The surface this minibinder covers is a stretch of largely hydrophobic β-strands, bordered by loops and an acidic helix, on an IrrE N-terminal-like domain-containing protein from Thermotoga.

Target sequence: MINLELGKDFLDRFTKVCEFLRVEPSLDVVVFECESLEEFHEITGMPYHTGGVYHEGVIYTQPLDVLRRKNSLEATILHELLHHVLEMYFDLPRWMEEGVVLAVLGVKPEEVFGYHRDCLLRFMEKVRYEEIPDLVDRYRRSSVERR

Starting binder: KRYSGLAFKSEEDKEVYKEFIELVENEYSPEETIKKLESLIKKLSKKEPRARRIFERLLELYKYSLKRKQQ

The predicted pose of the binder on its target:
């Protein structure tokens, strides 16, 4: 369990998305809370408007109080946790992985900017929602690689 | 505090995570803490390379945090 006291709705939503993607849900990650926006940028290289980053088992976040004030804590964690499960099971192109995460979360293009918006628009032009599970399955890792 | 662990599949990995946090929160010297964390990570099963890699990354973050605070 993460020390964020994530609600039942979060876990239910995560589970349902994993079922849709035909993957087993996994919480085998660590959330590393940066002490400041400066530390977050220094460690991750990401701009200050990015709330979190997933990399090889670790979710790096801005200070949780900042994310709570933006009312974005659960959305940030869920976004990064989906990168975790997708990278665990599939070897997707980066733009496609970002598109999948945004699409399954129901994010609309007008709600995102820059690279994320470009990924989502590109993804939606090529892939219908119902096709997502079959699409990602084409990139499924062998059982040996998923360890 | 800074680390919020999620559920690990094996009980061994859960125990390693708890011990990792306890060592980080202890008042040992930084060099003693690093050595104890390195020894702890070596105890991880070879069958769980992902878990070992996560803890190795957490150790690097600990070292980074020490350098930042000392400056």
């Amino acid at each position: 369990m993460i020390n964020l006291e994530l609600g039942k709705d979060f876990l239910d939503r995560f589970t349902k998305v994993c079922e849709f993607l035909r993957v087993e849900p996994s919480l085998d990650v660590v959330v590393f809370e940066c002490e400041s926006l400066e530390e977050f940028h220094e460690i991750t290289g990401m701009p200050y408007h990015t709330g979190g980053v997933y990399h090889e088992g670790v979710i790096y976040t801005q200070p949780l109080d900042v994310l709570r004030r933006k009312n974005s804590l659960e959305a940030t964690i869920l976004h990064e946790l989906l990168h975790h499960v997708l990278e665990m099971y599939f070897d997707l192109p980066r733009w496609m992985e970002e598109g999948v995460v945004l699409a399954v979360l129901g994010v609309k293009p007008e709600e995102v900017f820059g690279y994320h918006r470009d990924c989502l628009l590109r993804f939606m032009e090529k892939v219908r929602y119902e096709e997502i599970p079959d699409l990602v399955d084409r990139y499924r890792r062998s059982s040996v690689e998923r360890r | 505090k800074r680390y919020s662990g999620l559920a690990f599949k094996s009980e061994e990995d859960k125990e390693v995570y708890k011990e990792f946090i306890e060592l980080v929160e202890n008042e040992y010297s930084p060099e003693e803490t690093i050595k104890k964390l390195e020894s702890l990570i070596k105890k991880l099963s070879k069958k769980e390379p992902r878990a070992r890699r996560i803890f190795e990354r957490l150790l690097e973050l600990y070292k980074y945090s020490l350098k930042r605070k000392q400056q």

The binder's N-terminal loop pairs with the target's backbone, while its third helix lies across target V30 and F32. All structures and binding effects here are computed, not measured. Each mutant is compared with the parent sequence, the best design so far, and only a substitution that improves on it is carried forward.

## Mutant 1

Problem: Can I54H out-bind the parent sequence?

Solution: No, it is predicted to fall far short. Binder I54 rests against target V30 and G57, whereas with histidine no reliable complex emerges. A polar ring probably fits this hydrophobic spot poorly.

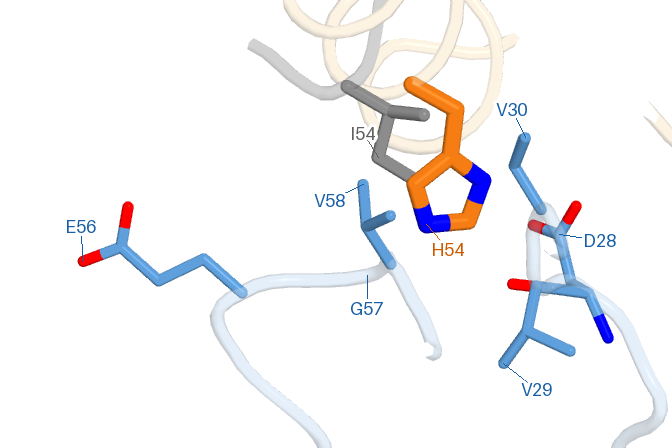
I54H near target V30 and G57, with the old side chain gray, the new one orange and target residues blue. Dashes in these pictures mark polar contacts in a single prediction; the discussion ignores those that don't recur across predictions.

## Mutant 2

Problem: Is binding impaired by K9R?

Solution: No, predicted binding is preserved. Either loop residue makes a backbone hydrogen bond to target D28, which may explain why the side chain swap matters little.

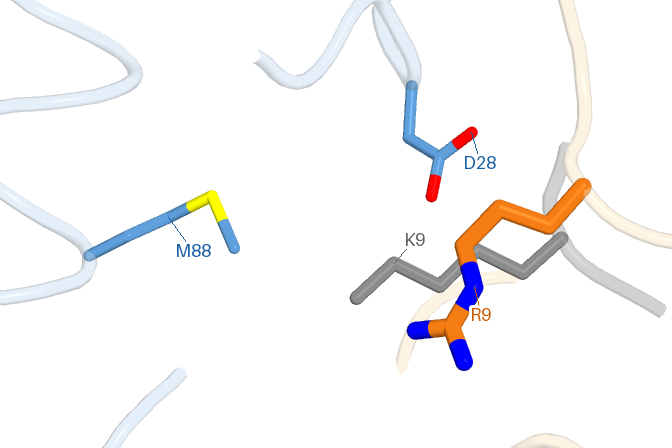
K9R beside target D28 and M88.

## Mutant 3

Problem: Does L61W sacrifice binding strength?

Solution: Yes, much of the computed strength is lost. L61, on binder helix 3, nestles against target F32 and Y60. Tryptophan yields no dependable pose, suggesting that it is too bulky for this space.

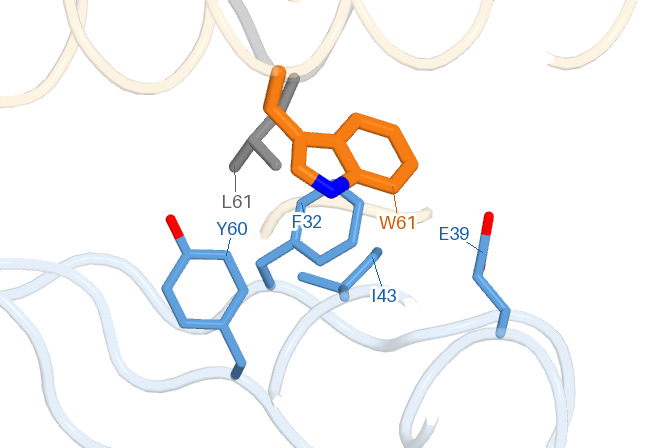
L61W near target F32 and Y60.

## Mutant 4

Problem: Can R53K bind more tightly than the parent sequence?

Solution: No, the prediction is a tie. Neither side chain at this helix 3 position keeps a lasting contact with the target. Binder A7 gains a backbone hydrogen bond with target D28, without evident benefit.

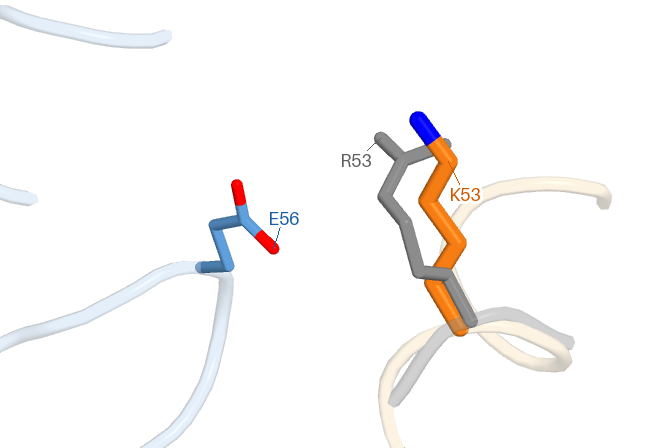
R53K with target E56.

## Mutant 5

Problem: Does R2K impair binding?

Solution: No, modelled binding holds. Lysine drops a hydrogen bond to the backbone of target E33, but keeps the loop's backbone pairing with that residue and the salt bridges to target E35 and E39.

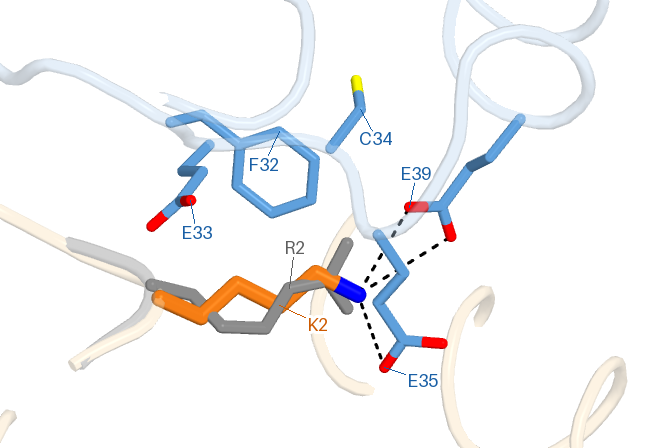
R2K near target F32, E33, E35 and E39.

## Mutant 6

Problem: Does R68K cost binding strength?

Solution: No, strength is expected to be preserved. R68 on binder helix 3 forms salt bridges with target E38, E39 and E42, while lysine holds none steadily. Its positive charge may still suit this acidic patch from a distance.

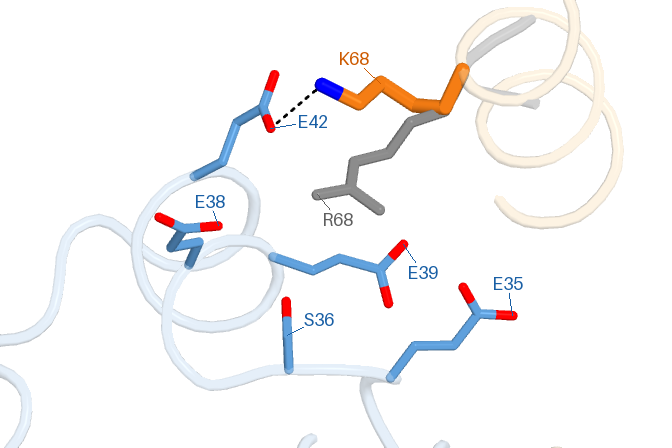
R68K facing target E38, E39 and E42.

## Mutant 7

Problem: Can A7Q out-bind the parent sequence?

Solution: Yes, in the prediction it can. Glutamine retains the loop's backbone hydrogen bond with target L27 and also packs against that leucine, plausibly thanks to its longer reach. A7Q joins the parent sequence.

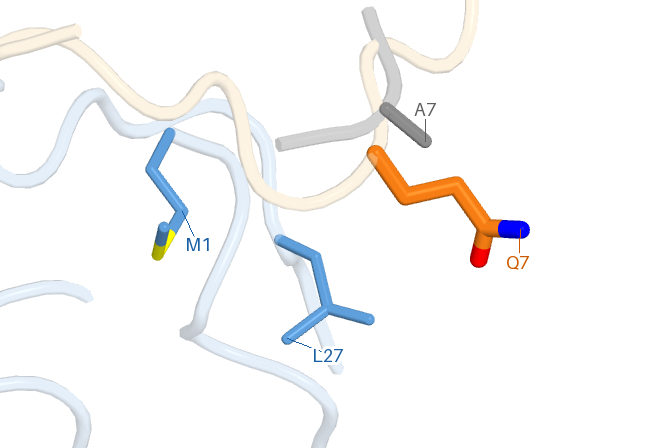
A7Q beside target M1 and L27.

## Mutant 8

Problem: Is binding impaired by R57Y?

Solution: Yes, predicted binding is severely impaired. R57 on binder helix 3 lies against target H55 and V58 and forms a salt bridge with E56. Tyrosine gives no trustworthy pose, perhaps because a rigid, neutral ring cannot replace a flexible, charged chain.

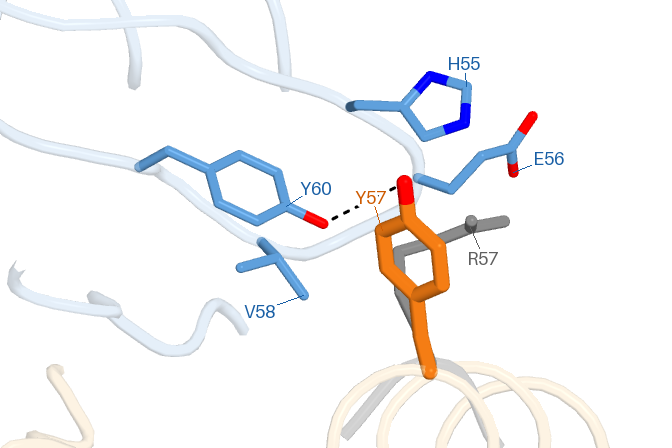
R57Y near target H55, E56 and V58.

## Mutant 9

Problem: Does R68L sacrifice binding strength?

Solution: Yes, computed strength drops. Leucine gives up the salt bridges to target E39 and E42, and binder Y64 stops packing against E39. Since lysine is tolerated without steady contacts, the missing charge is the likely cause.

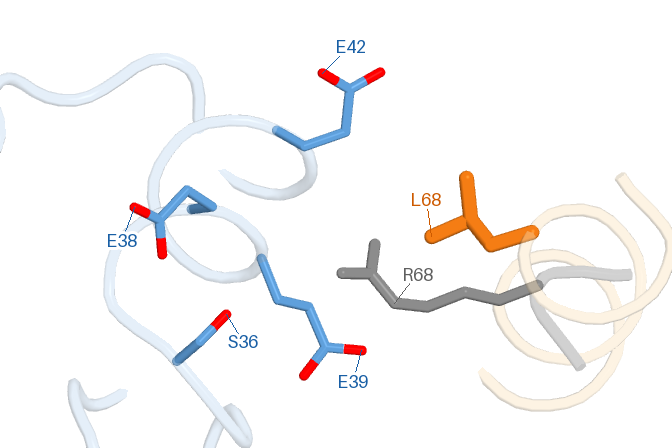
R68L facing target E38, E39 and E42.

## Mutant 10

Problem: Can R50G bind better than the parent sequence?

Solution: No, it is expected to fall short. R50 on binder helix 3 hydrogen-bonds to target Y54, H84 and the backbone of D28. Glycine reaches none of them and may also loosen the helix.

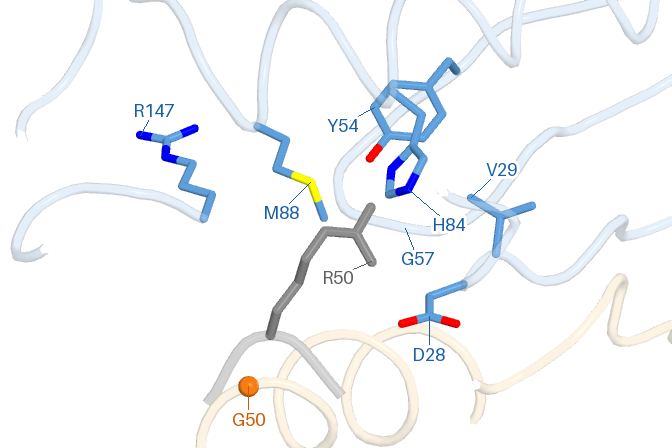
R50G near target D28, Y54 and H84.

## Mutant 11

Problem: Does binding suffer with R2H?

Solution: Yes, modelled binding is impaired. Only the backbone pairing with target E33 survives; the packing against target F32 and salt bridges to E35 and E39 disappear. Shorter and mostly neutral, histidine seems to lack the reach and charge that arginine and lysine share.

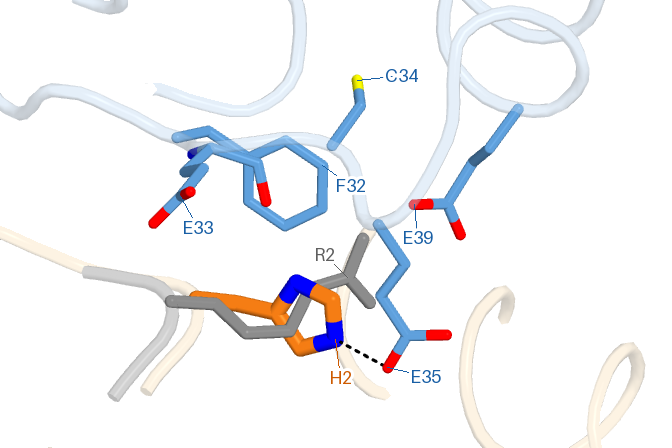
R2H near target F32, E33, E35 and E39.

## Mutant 12

Problem: Does Y3F give up binding strength?

Solution: No, predicted strength improves greatly. Binder Y3 lies against target V30 and F32, whereas phenylalanine, lacking the hydroxyl, only grazes target N3 in a rearranged pose. Binder R50 gains a salt bridge with target D28, and binder I54 gains packing against V30. Binder R57 trades target E56 and V58 for a hydrogen bond to Y60.

The new ring's own contacts do not explain the gain, which may come from this wider rearrangement. Y3F is carried forward.

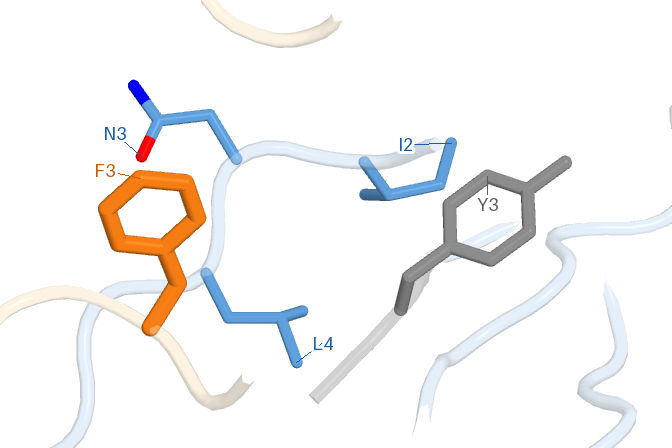
Y3F near target I2, N3 and L4, with the old binder laid onto the new pose.

## Mutant 13

Problem: Can F3V out-bind the parent sequence?

Solution: No, it is computed to fall far short. Valine sits against target F32 instead of near N3, while binder L58 loses target F32 and binder S65 loses its hydrogen bond to target E39. A small, branched side chain may seat the loop less favorably, despite some new contacts elsewhere.

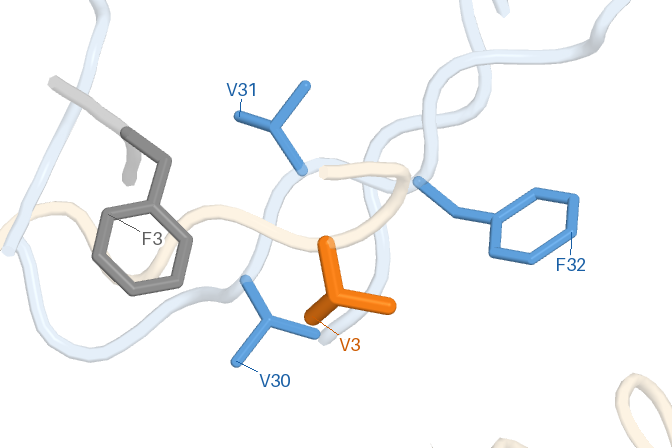
F3V near target V30, V31 and F32, with the old binder laid onto the new pose.

## Mutant 14

Problem: Is binding impaired by G5S?

Solution: Yes, it is predicted to weaken. Both residues merely brush the target, but with serine the contacts that binder R50, I54 and R57 gained with Y3F vanish. The loop may need glycine's flexibility to sustain that arrangement.

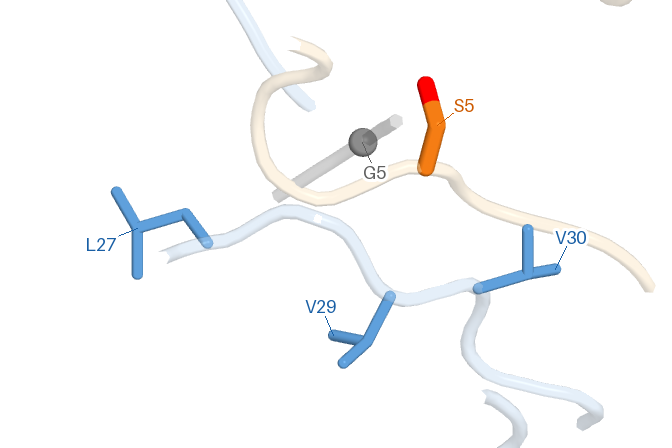
G5S beside target L27, V29 and V30.

## Mutant 15

Problem: Does I54L sacrifice binding strength?

Solution: Yes, modelled strength declines. Leucine keeps contact with target G57 but loses V30. As the two side chains match in size and are both hydrophobic, isoleucine's branching appears to matter.

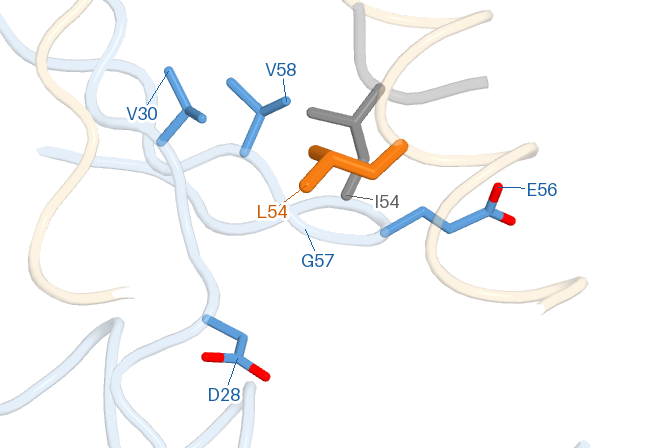
I54L near target V30 and G57.

## Mutant 16

Problem: Can I54Q bind more strongly than the parent sequence?

Solution: No, predicted binding is far weaker. Isoleucine's fit against target V30 and G57 gives way to no reliable pose. As with histidine, polarity seems unwelcome here.

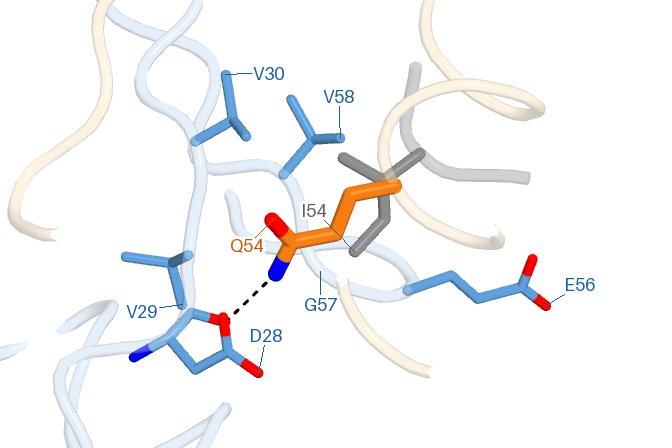
I54Q near target V30, G57 and V58.

## Mutant 17

Problem: Does K69R impair binding?

Solution: No, computed binding is preserved. Near the end of binder helix 3, packing against target E35 becomes a salt bridge with it. The charge is unchanged, and the exchange appears roughly even.

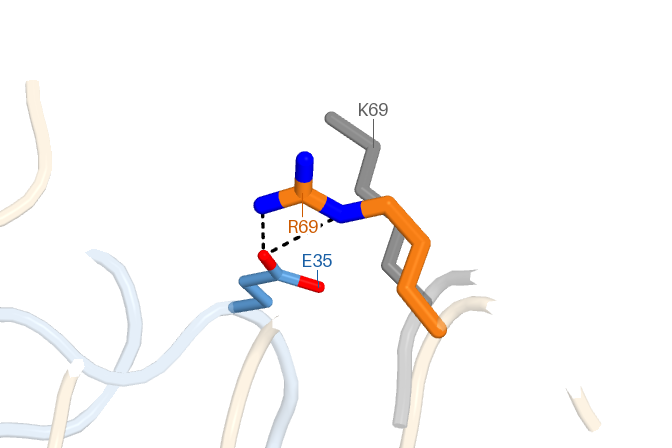
K69R beside target E35.

## Mutant 18

Problem: Does S65R cost binding strength?

Solution: No, strength is predicted to improve. S65 on binder helix 3 hydrogen-bonds to target E39. Arginine forms salt bridges with target E35 and E39, packs against F32 and E35, and hydrogen-bonds to the backbone of E33. Its long stem and charged tip probably suit this junction of aromatic and acidic residues. S65R is kept.

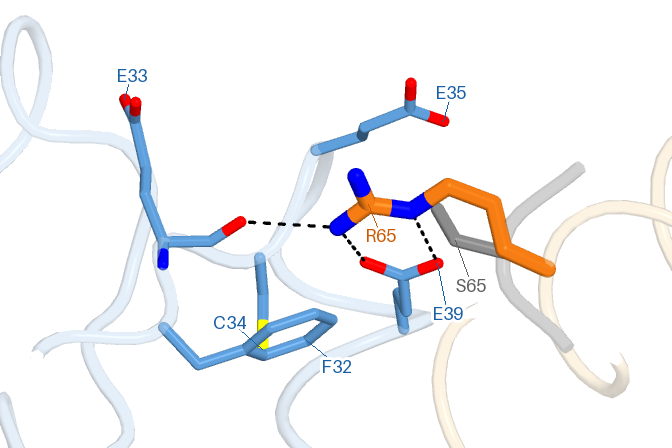
S65R near target F32, E33, E35 and E39.

## What the target favors

The best design overall carries Y3F/A7Q/S65R and is predicted to bind far better than the start, with a confidently modelled interface.

Final binder: KRFSGLQFKSEEDKEVYKEFIELVENEYSPEETIKKLESLIKKLSKKEPRARRIFERLLELYKYRLKRKQQ

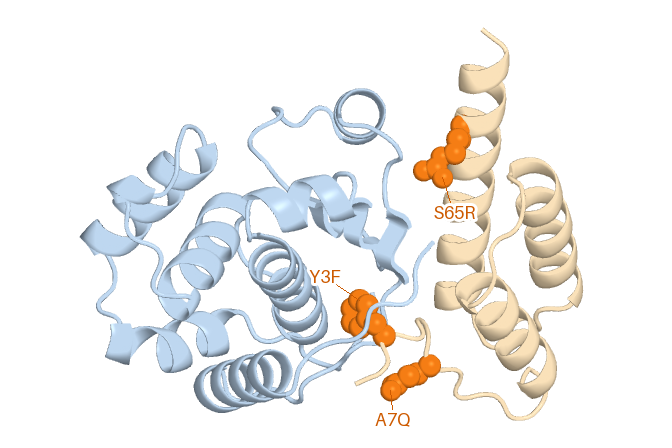
The final complex, with the target pale blue, the binder pale orange and the Y3F/A7Q/S65R side chains as orange spheres.

In the binder's loop, the predictions favor phenylalanine at position 3, glycine at 5 and glutamine at 7. In the final complex, binder F3 settles among target L4, L6, L27, V29 and V31, and binder Q7 meets target D28. Position 2 prefers arginine or lysine to histidine in the earlier pose, though it ends up against target N3.

On binder helix 3, the predictions favor a closely fitted hydrophobic center: isoleucine at 54 against target V30, and leucine at 61 against target F32 and Y60. Around it they favor long, positive side chains, with arginine at 50, 57 and 65, and arginine or lysine at 68. The changes to avoid are polarity or altered branching at 54, aromatic bulk at 57 or 61, valine at 3, serine at 5, and removing the positive side chains that face the target's acidic rim.